Side-chain edits in a nanobody designed against a RelE/ParE family toxin

Target sequence: MFSLELSSHAIRFLNKADKALAKRIMERIKRLTENPYPSEMVRIENRKEKVYRIRVGDYRVLYTVDLPIIYILDIDKRESIYHK

Starting nanobody (VHH) sequence: QVQLVESGGGLVRPGGSLRLSCAASGSTSGILRMGWYRQAPGKQRELVARISRGGITYYADSVKGRFTISRDNAKNAVYLQMNSLKPEDTAVYYCNAKSYDGPFRSYWGQGTQVTVSS

Backbone model:
């Protein structure tokens, strides 16, 4: 089972989000500790590093897997992540 | 940008101890983990130990039980306590930090020499 660590940006996002949204995102993120590669995840090309995305409603969660840790890198609503 | 400065290397007899320190400065909020690598003459650089922001550690098999990595989040510093040193531990030790700020970045210190010799 993986450990979960959130970036400063992800923490600030969750602190600003309303409680219902923050709860939904956190519940979905916690499921990654049991299965870091759910069927709906998408790999986003980022040089040699593997970055994955899942969606929670209108929001996207970027993460990477570095056994035994899942790093939550970013949470946002914008499409700019795809154009890197 | 992140700057890493190591200290604490030196010459020590077999069985001795040293403590390495590495201080991070600059844009440190994106750092995911810090650690120590080493490189002996004619060898590839190898991971020695690393520690995540949350305190999760990893050690190479060759140093388990002898080395302990720790961190001070307030100072953005990591430490490597090296006990029961062997001649095989002789190398330049490099501090490393891995960060994410859009792209992943890897930052390295200039290295500190550790020599274990009679």
């Amino acid at each position: 089972m993986f450990s979960l660590e959130l970036s400063s940006h992800a923490i600030r996002f969750l602190n600003k989000a309303d409680k219902a949204l923050a709860k939904r995102i956190m519940e979905r993120i916690k499921r990654l500790t049991e299965n870091p590669y759910p069927s709906e995840m998408v790999r986003i090309e980022n040089r040699k590093e593997k970055v994955y995305r899942i969606r929670v409603g209108d929001y996207r969660v970027l993460y990477t897997v570095d056994l035994p840790i899942i790093y939550i890198l970013d949470i946002d609503k914008r499409e700019s992540i795809y154009h890197k | 940008q992140v700057q890493l400065v190591e200290s604490g290397g030196g010459l020590v007899r077999p069985g001795g101890s040293l403590r390495l320190s590495c201080a991070a400065s600059g844009s440190t909020s994106g750092i995911l983990r810090m650690g120590w690598y080493r490189q002996a003459p004619g060898k590839q650089r190898e991971l020695v130990a690393r520690i995540s922001r949350g305190g999760i550690t990893y050690y190479a098999d060759s140093v388990k039980g002898r080395f302990t990595i720790s961190r001070d989040n307030a100072k953005n510093a990591v430490y490597l306590q090296m006990n029961s040193l062997k001649p095989e531990d002789t190398a330049v030790y490099y501090c490393n930090a891995k960060s994410y700020d859009g792209p992943f970045r890897s930052y390295w210190g200039q290295g500190t020499q550790v020599t274990v010799s009679s």

The target is a type II toxin-antitoxin system RelE/ParE family toxin from a Candidatus Woesearchaeota archaeon, or possibly one domain of it. The site lies mostly on its strands, where nonpolar V51, I69 and L73 and aromatic Y71 accompany acidic E5, D66 and D74. A loop adds R47 and E49, and a helix adds H9. All structures and changes in binding are computational predictions, not measurements. Numbering is sequential along each chain and follows no antibody scheme. Every edit is in the binder and is judged against the working design, the best so far.

Trial 1 makes F104K in CDR3, where the phenylalanine rests against target E49, V51, T64 and L73. The variant ranks far lower. It cannot be placed reliably, and the likely cost is trading a ring for a charge beside nonpolar side chains.

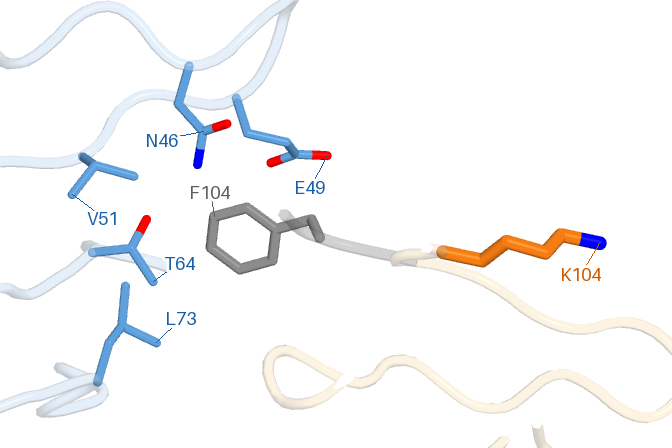
F104K overlaid on the earlier pose, with the old side chain gray, the new one orange, and target E49, V51, T64 and L73 blue. In every panel, a dashed line is a polar contact in that particular model; the discussion ignores those that don't recur across predictions.

Trial 2 replaces the same ring through F104N. The modelled interaction gets weaker. The pose is again uncertain, and asparagine is probably too small and polar to cover the patch.

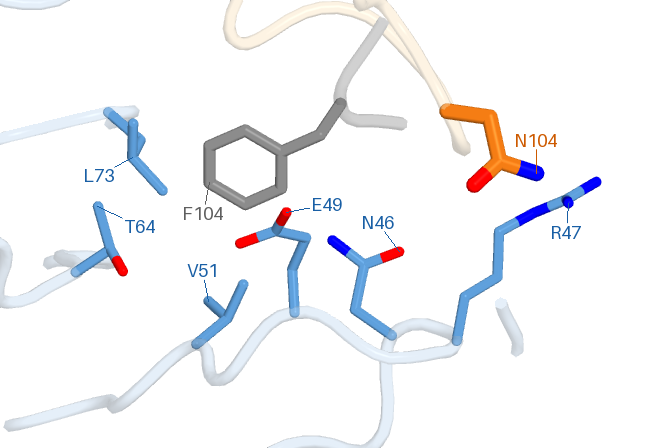
F104N overlaid on the earlier pose, beside target E49, V51, T64 and L73.

Trial 3 is I56R+P103Y. In CDR2, I56 lies against target I69, while P103 in CDR3 has no consistent partner. The pair ranks higher and enters the working design. R56 keeps the I69 contact and also packs against and hydrogen-bonds to target S3, whereas Y103 makes no lasting contact. Arginine's long stem and polar tip may suit this mixed surface, but the trial does not separate the edits.

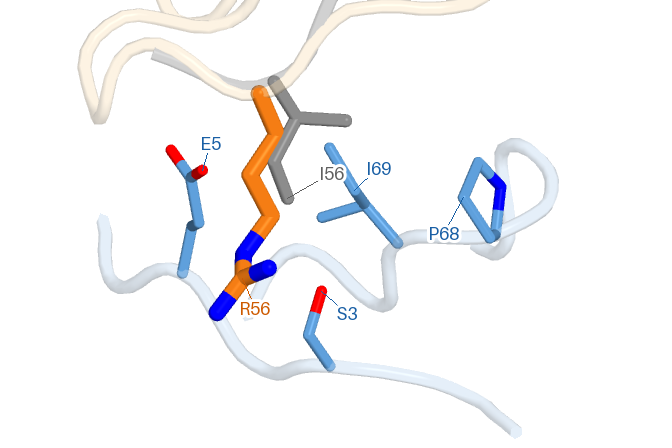
I56R with target S3, E5, P68 and I69.

Trial 4, Y58I+G102L, changes a CDR2 tyrosine touching target P68 and a CDR3 glycine grazing target H9. The modelled interaction becomes much weaker, and no dependable pose emerges. Losing the ring or crowding the loop at the glycine could be responsible.

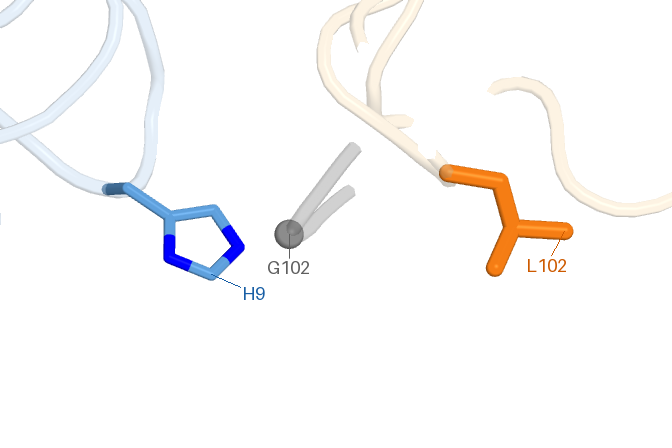
G102L overlaid on the earlier pose, near target H9.

Trial 5 makes L32I in CDR1, where leucine contacts target S7 and Y71. This ranks far lower, with no trustworthy pose to explain why. Isoleucine branches closer to the backbone, which may fit poorly among the present neighbours.

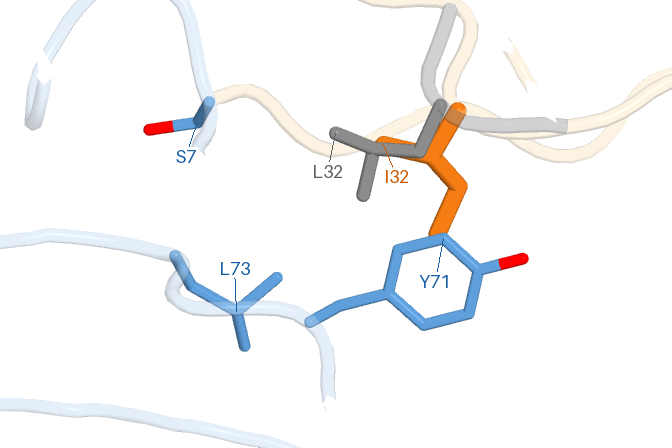
L32I with target S7, Y71 and L73.

Trial 6 is R53Q+Y100F. In CDR2, R53 hydrogen-bonds to target S8 and the L6 backbone. In CDR3, Y100 lies against target H9, L73 and D74 and hydrogen-bonds to D74. The modelled interaction weakens. Q53 makes a backbone hydrogen bond to target E5, and F100 retains only L73. Binder G102 gains a backbone bond to target R47, while binder L32, R33 and R50 lose some packing. The missing hydroxyl explains the lost D74 bond, though either edit could account for the decline.

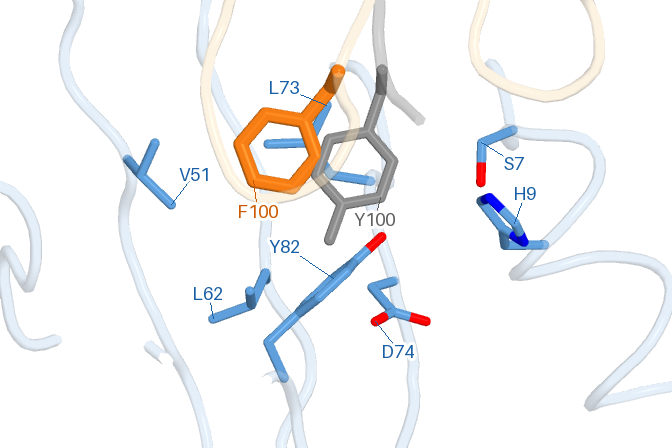
Y100F with target H9, L73 and D74.

Trial 7, G102R+F104Y, alters the glycine near target H9 and the ring on the target's V51 and L73 patch. The variant ranks much lower and has no reliable placement. A bulky residue may disturb the loop at 102, or the added hydroxyl may be awkward to bury at 104.

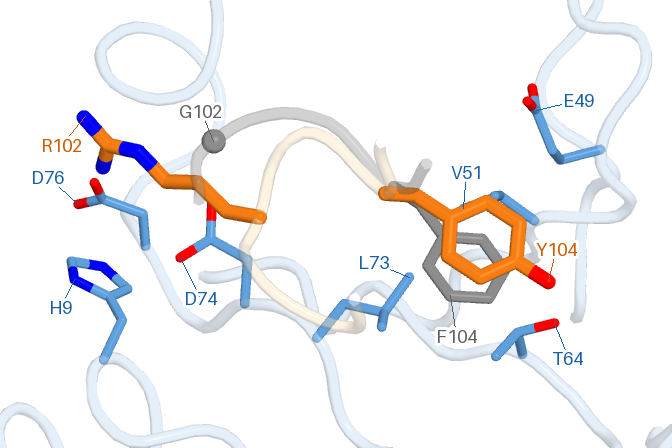
G102R+F104Y with target H9, E49, V51, T64 and L73.

Trial 8 makes R53D, replacing the arginine bonded to target L6 and S8. A far weaker modelled interaction follows, with the pose unresolved. Aspartate lacks arginine's reach and hydrogen-bond donors, and target E5 may repel it.

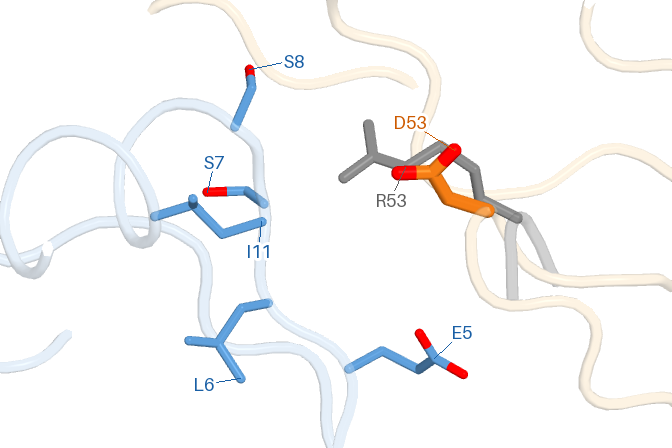
R53D with target E5, L6, S7 and S8.

Trial 9 is S52A+R56D in CDR2. S52 hydrogen-bonds to target E5 and touches Y71, while binder R56 engages target S3 and I69. The result ranks lower. A52 only brushes the target, and D56 keeps an S3 hydrogen bond and the I69 contact. Binder R33, R50 and Y58 lose packing, although binder S29 gains a backbone bond to target S8. The lost serine bond and a new negative charge near target E5 are both plausible causes.

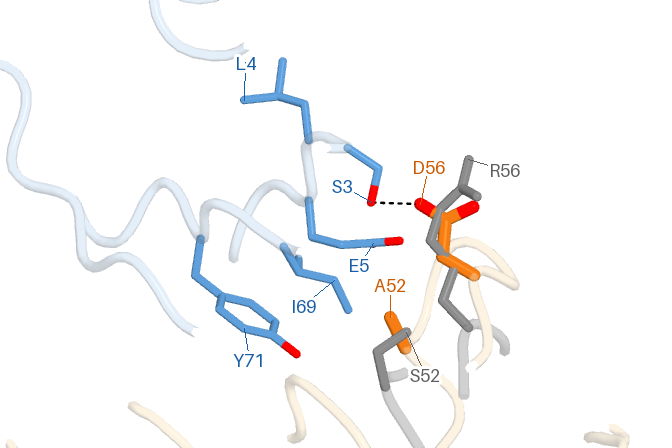
S52A+R56D with target S3, E5, I69 and Y71.

Trial 10, L32Q+R53D, changes the leucine on target S7 and Y71 and the arginine bonded to target L6 and S8. It ranks far below the working design, and its pose is uncertain. R53D alone already does this, so the effect of glutamine is unknown.

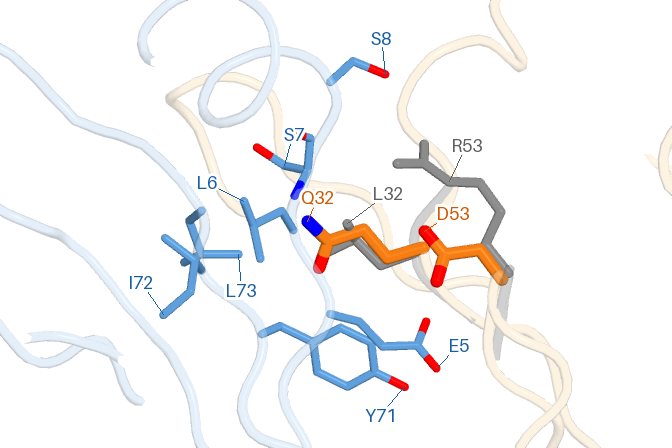
L32Q+R53D overlaid on the earlier pose, with target E5, L6, S7, S8 and Y71.

Trial 11 makes R33S in CDR1, where arginine forms a salt bridge with target D66 and leans on Y71. The modelled interaction gets stronger, and the edit is kept. S33 hydrogen-bonds to target Y71, and the pose shifts. Binder Y58 now meets target S3 and I69, and binder K98 meets target D66, while binder R50 and S52 give up contacts. The smaller side chain may allow a better overall fit that outweighs the salt bridge.

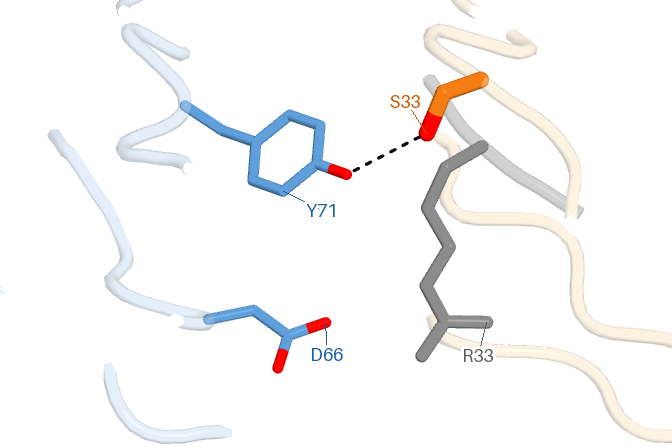
R33S with target D66 and Y71.

Trial 12 makes S106N at a CDR3 serine that scarcely reaches target E49. It ranks higher and joins the working design. N106 packs against E49 and hydrogen-bonds to it, probably because the longer amide spans the gap. Meanwhile, binder L32 loses target S7, and binder S33 loses its bond to target Y71.

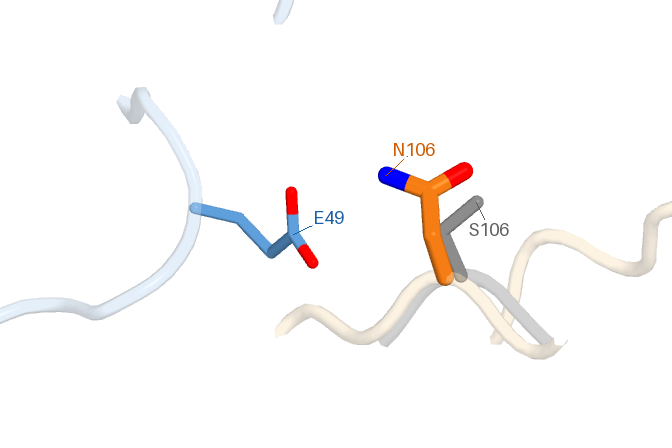
S106N with target E49.

Trial 13, Y103P+N106S, restores two starting residues. Y103 by now rests on target R47, and N106 bonds to target E49. The modelled interaction gets far weaker. P103 has no stable contact and S106 only skims E49, although binder L32, S33 and S52 gain contacts. The drop seems larger than the gain from S106N alone, suggesting that Y103 also contributes.

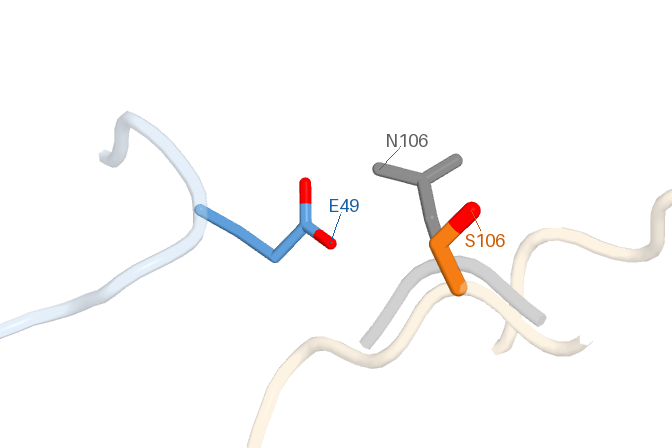
N106S with target E49.

Trial 14 applies L32I again, with the leucine now touching only target Y71. The ranking is essentially unchanged, and the edit is not kept. I32 contacts both target S7 and Y71, while binder Y58 trades target S3 and E5 for P68. The contrast with trial 5 suggests that the intervening edits, perhaps through the shifted pose, accommodate isoleucine.

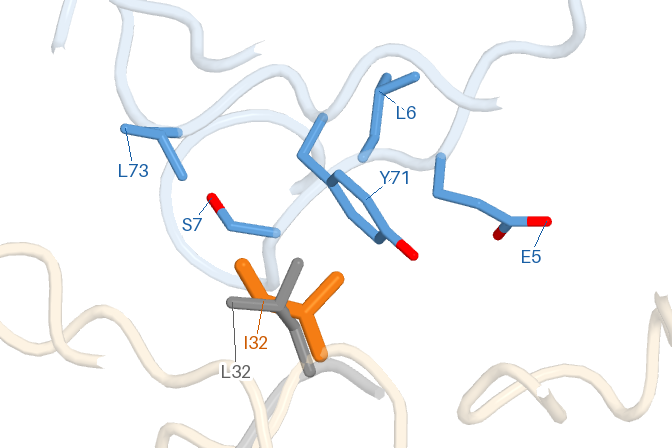
L32I with target E5, S7, Y71 and L73.

Trial 15 makes Y58V, where tyrosine lies against target S3, E5 and I69 and hydrogen-bonds to E5. The modelled interaction holds about level, so the working design stays. V58 contacts target P68 and I69, and binder S33 regains its bond to target Y71. These contacts may offset those of the lost ring and hydroxyl.

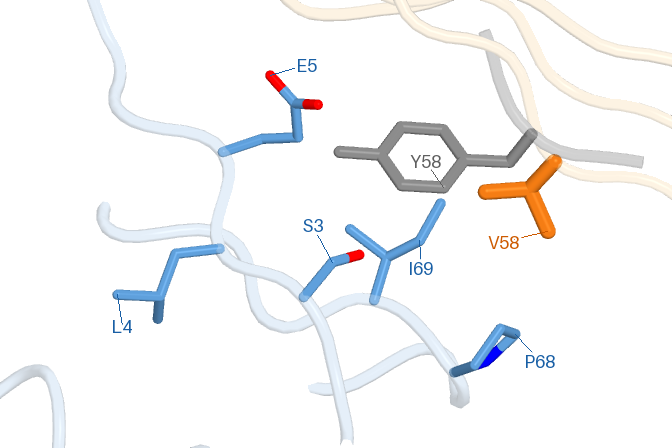
Y58V with target S3, E5, P68 and I69.

Trial 16 is T28I+L32I in CDR1, where T28 has no regular partner and L32 touches target Y71. The pair ranks higher and is carried forward. I28 also lacks a persistent contact, and I32 rests on target S7. Binder L47 gains target I69, binder R50 gains target Y71, and binder Y58 moves from target S3 and E5 to P68. Since L32I alone is neutral in this background, T28I appears to help, by itself or together with I32, though its contacts do not show how.

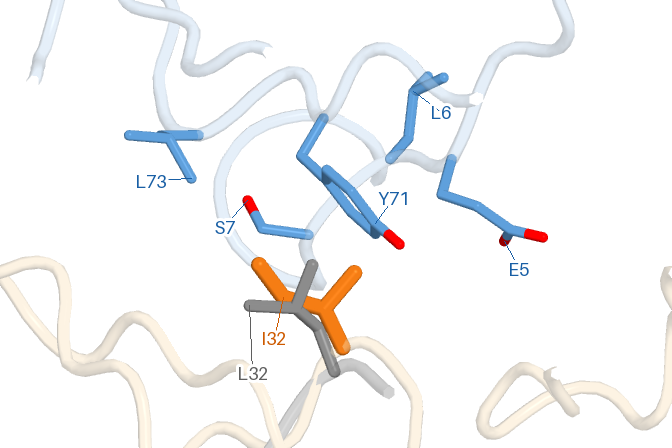
L32I with target L6, S7, Y71 and L73.

The best design overall carries T28I+L32I+R33S+I56R+P103Y+S106N. It ranks far higher than the start, and its interface is predicted with confidence.

Final sequence: QVQLVESGGGLVRPGGSLRLSCAASGSISGIISMGWYRQAPGKQRELVARISRGGRTYYADSVKGRFTISRDNAKNAVYLQMNSLKPEDTAVYYCNAKSYDGYFRNYWGQGTQVTVSS

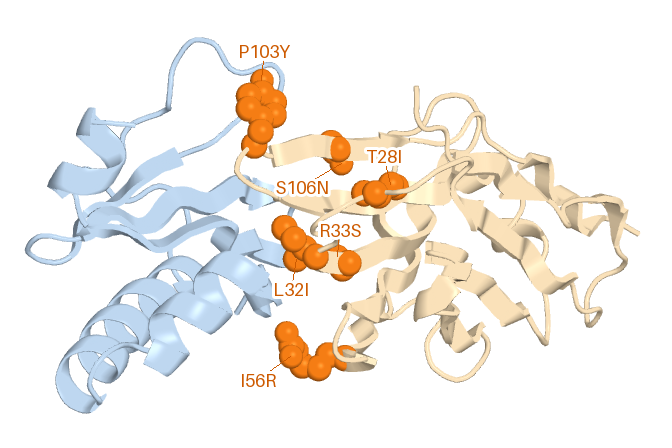
The final complex, with the target pale blue, the binder pale orange, and side chains that differ from the start as orange spheres.

Against this target, the predictions favor an aromatic CDR3 with polar support. Binder F104 covers target E49, V51, T64 and L73, binder Y100 lies on target H9 and L73 while bonding to D74, and binder Y103 rests on target R47. An amide at binder 106 reaches target E49. Target D66 takes a salt bridge from binder K98 and a hydrogen bond from framework Y37, although neither position is edited here.

Along the strands, the favored design has arginine at binder 56, which ends in a salt bridge with target E5. Binder L47, R50 and Y58 cover the target's P68, I69 and Y71 surface, with valine about as good at 58. In CDR1, the predictions prefer small serine to arginine at 33 and favor an aliphatic residue at 32, with isoleucine there coming out ahead only alongside I28.

They disfavor lysine or asparagine at binder 104 and aspartate at 53, although R53 is not among the final contacts. Bulky residues at 102, aspartate at 56, proline at 103 and loss of the hydroxyl at 52 or 100 also look unfavorable, but that evidence comes only from paired edits.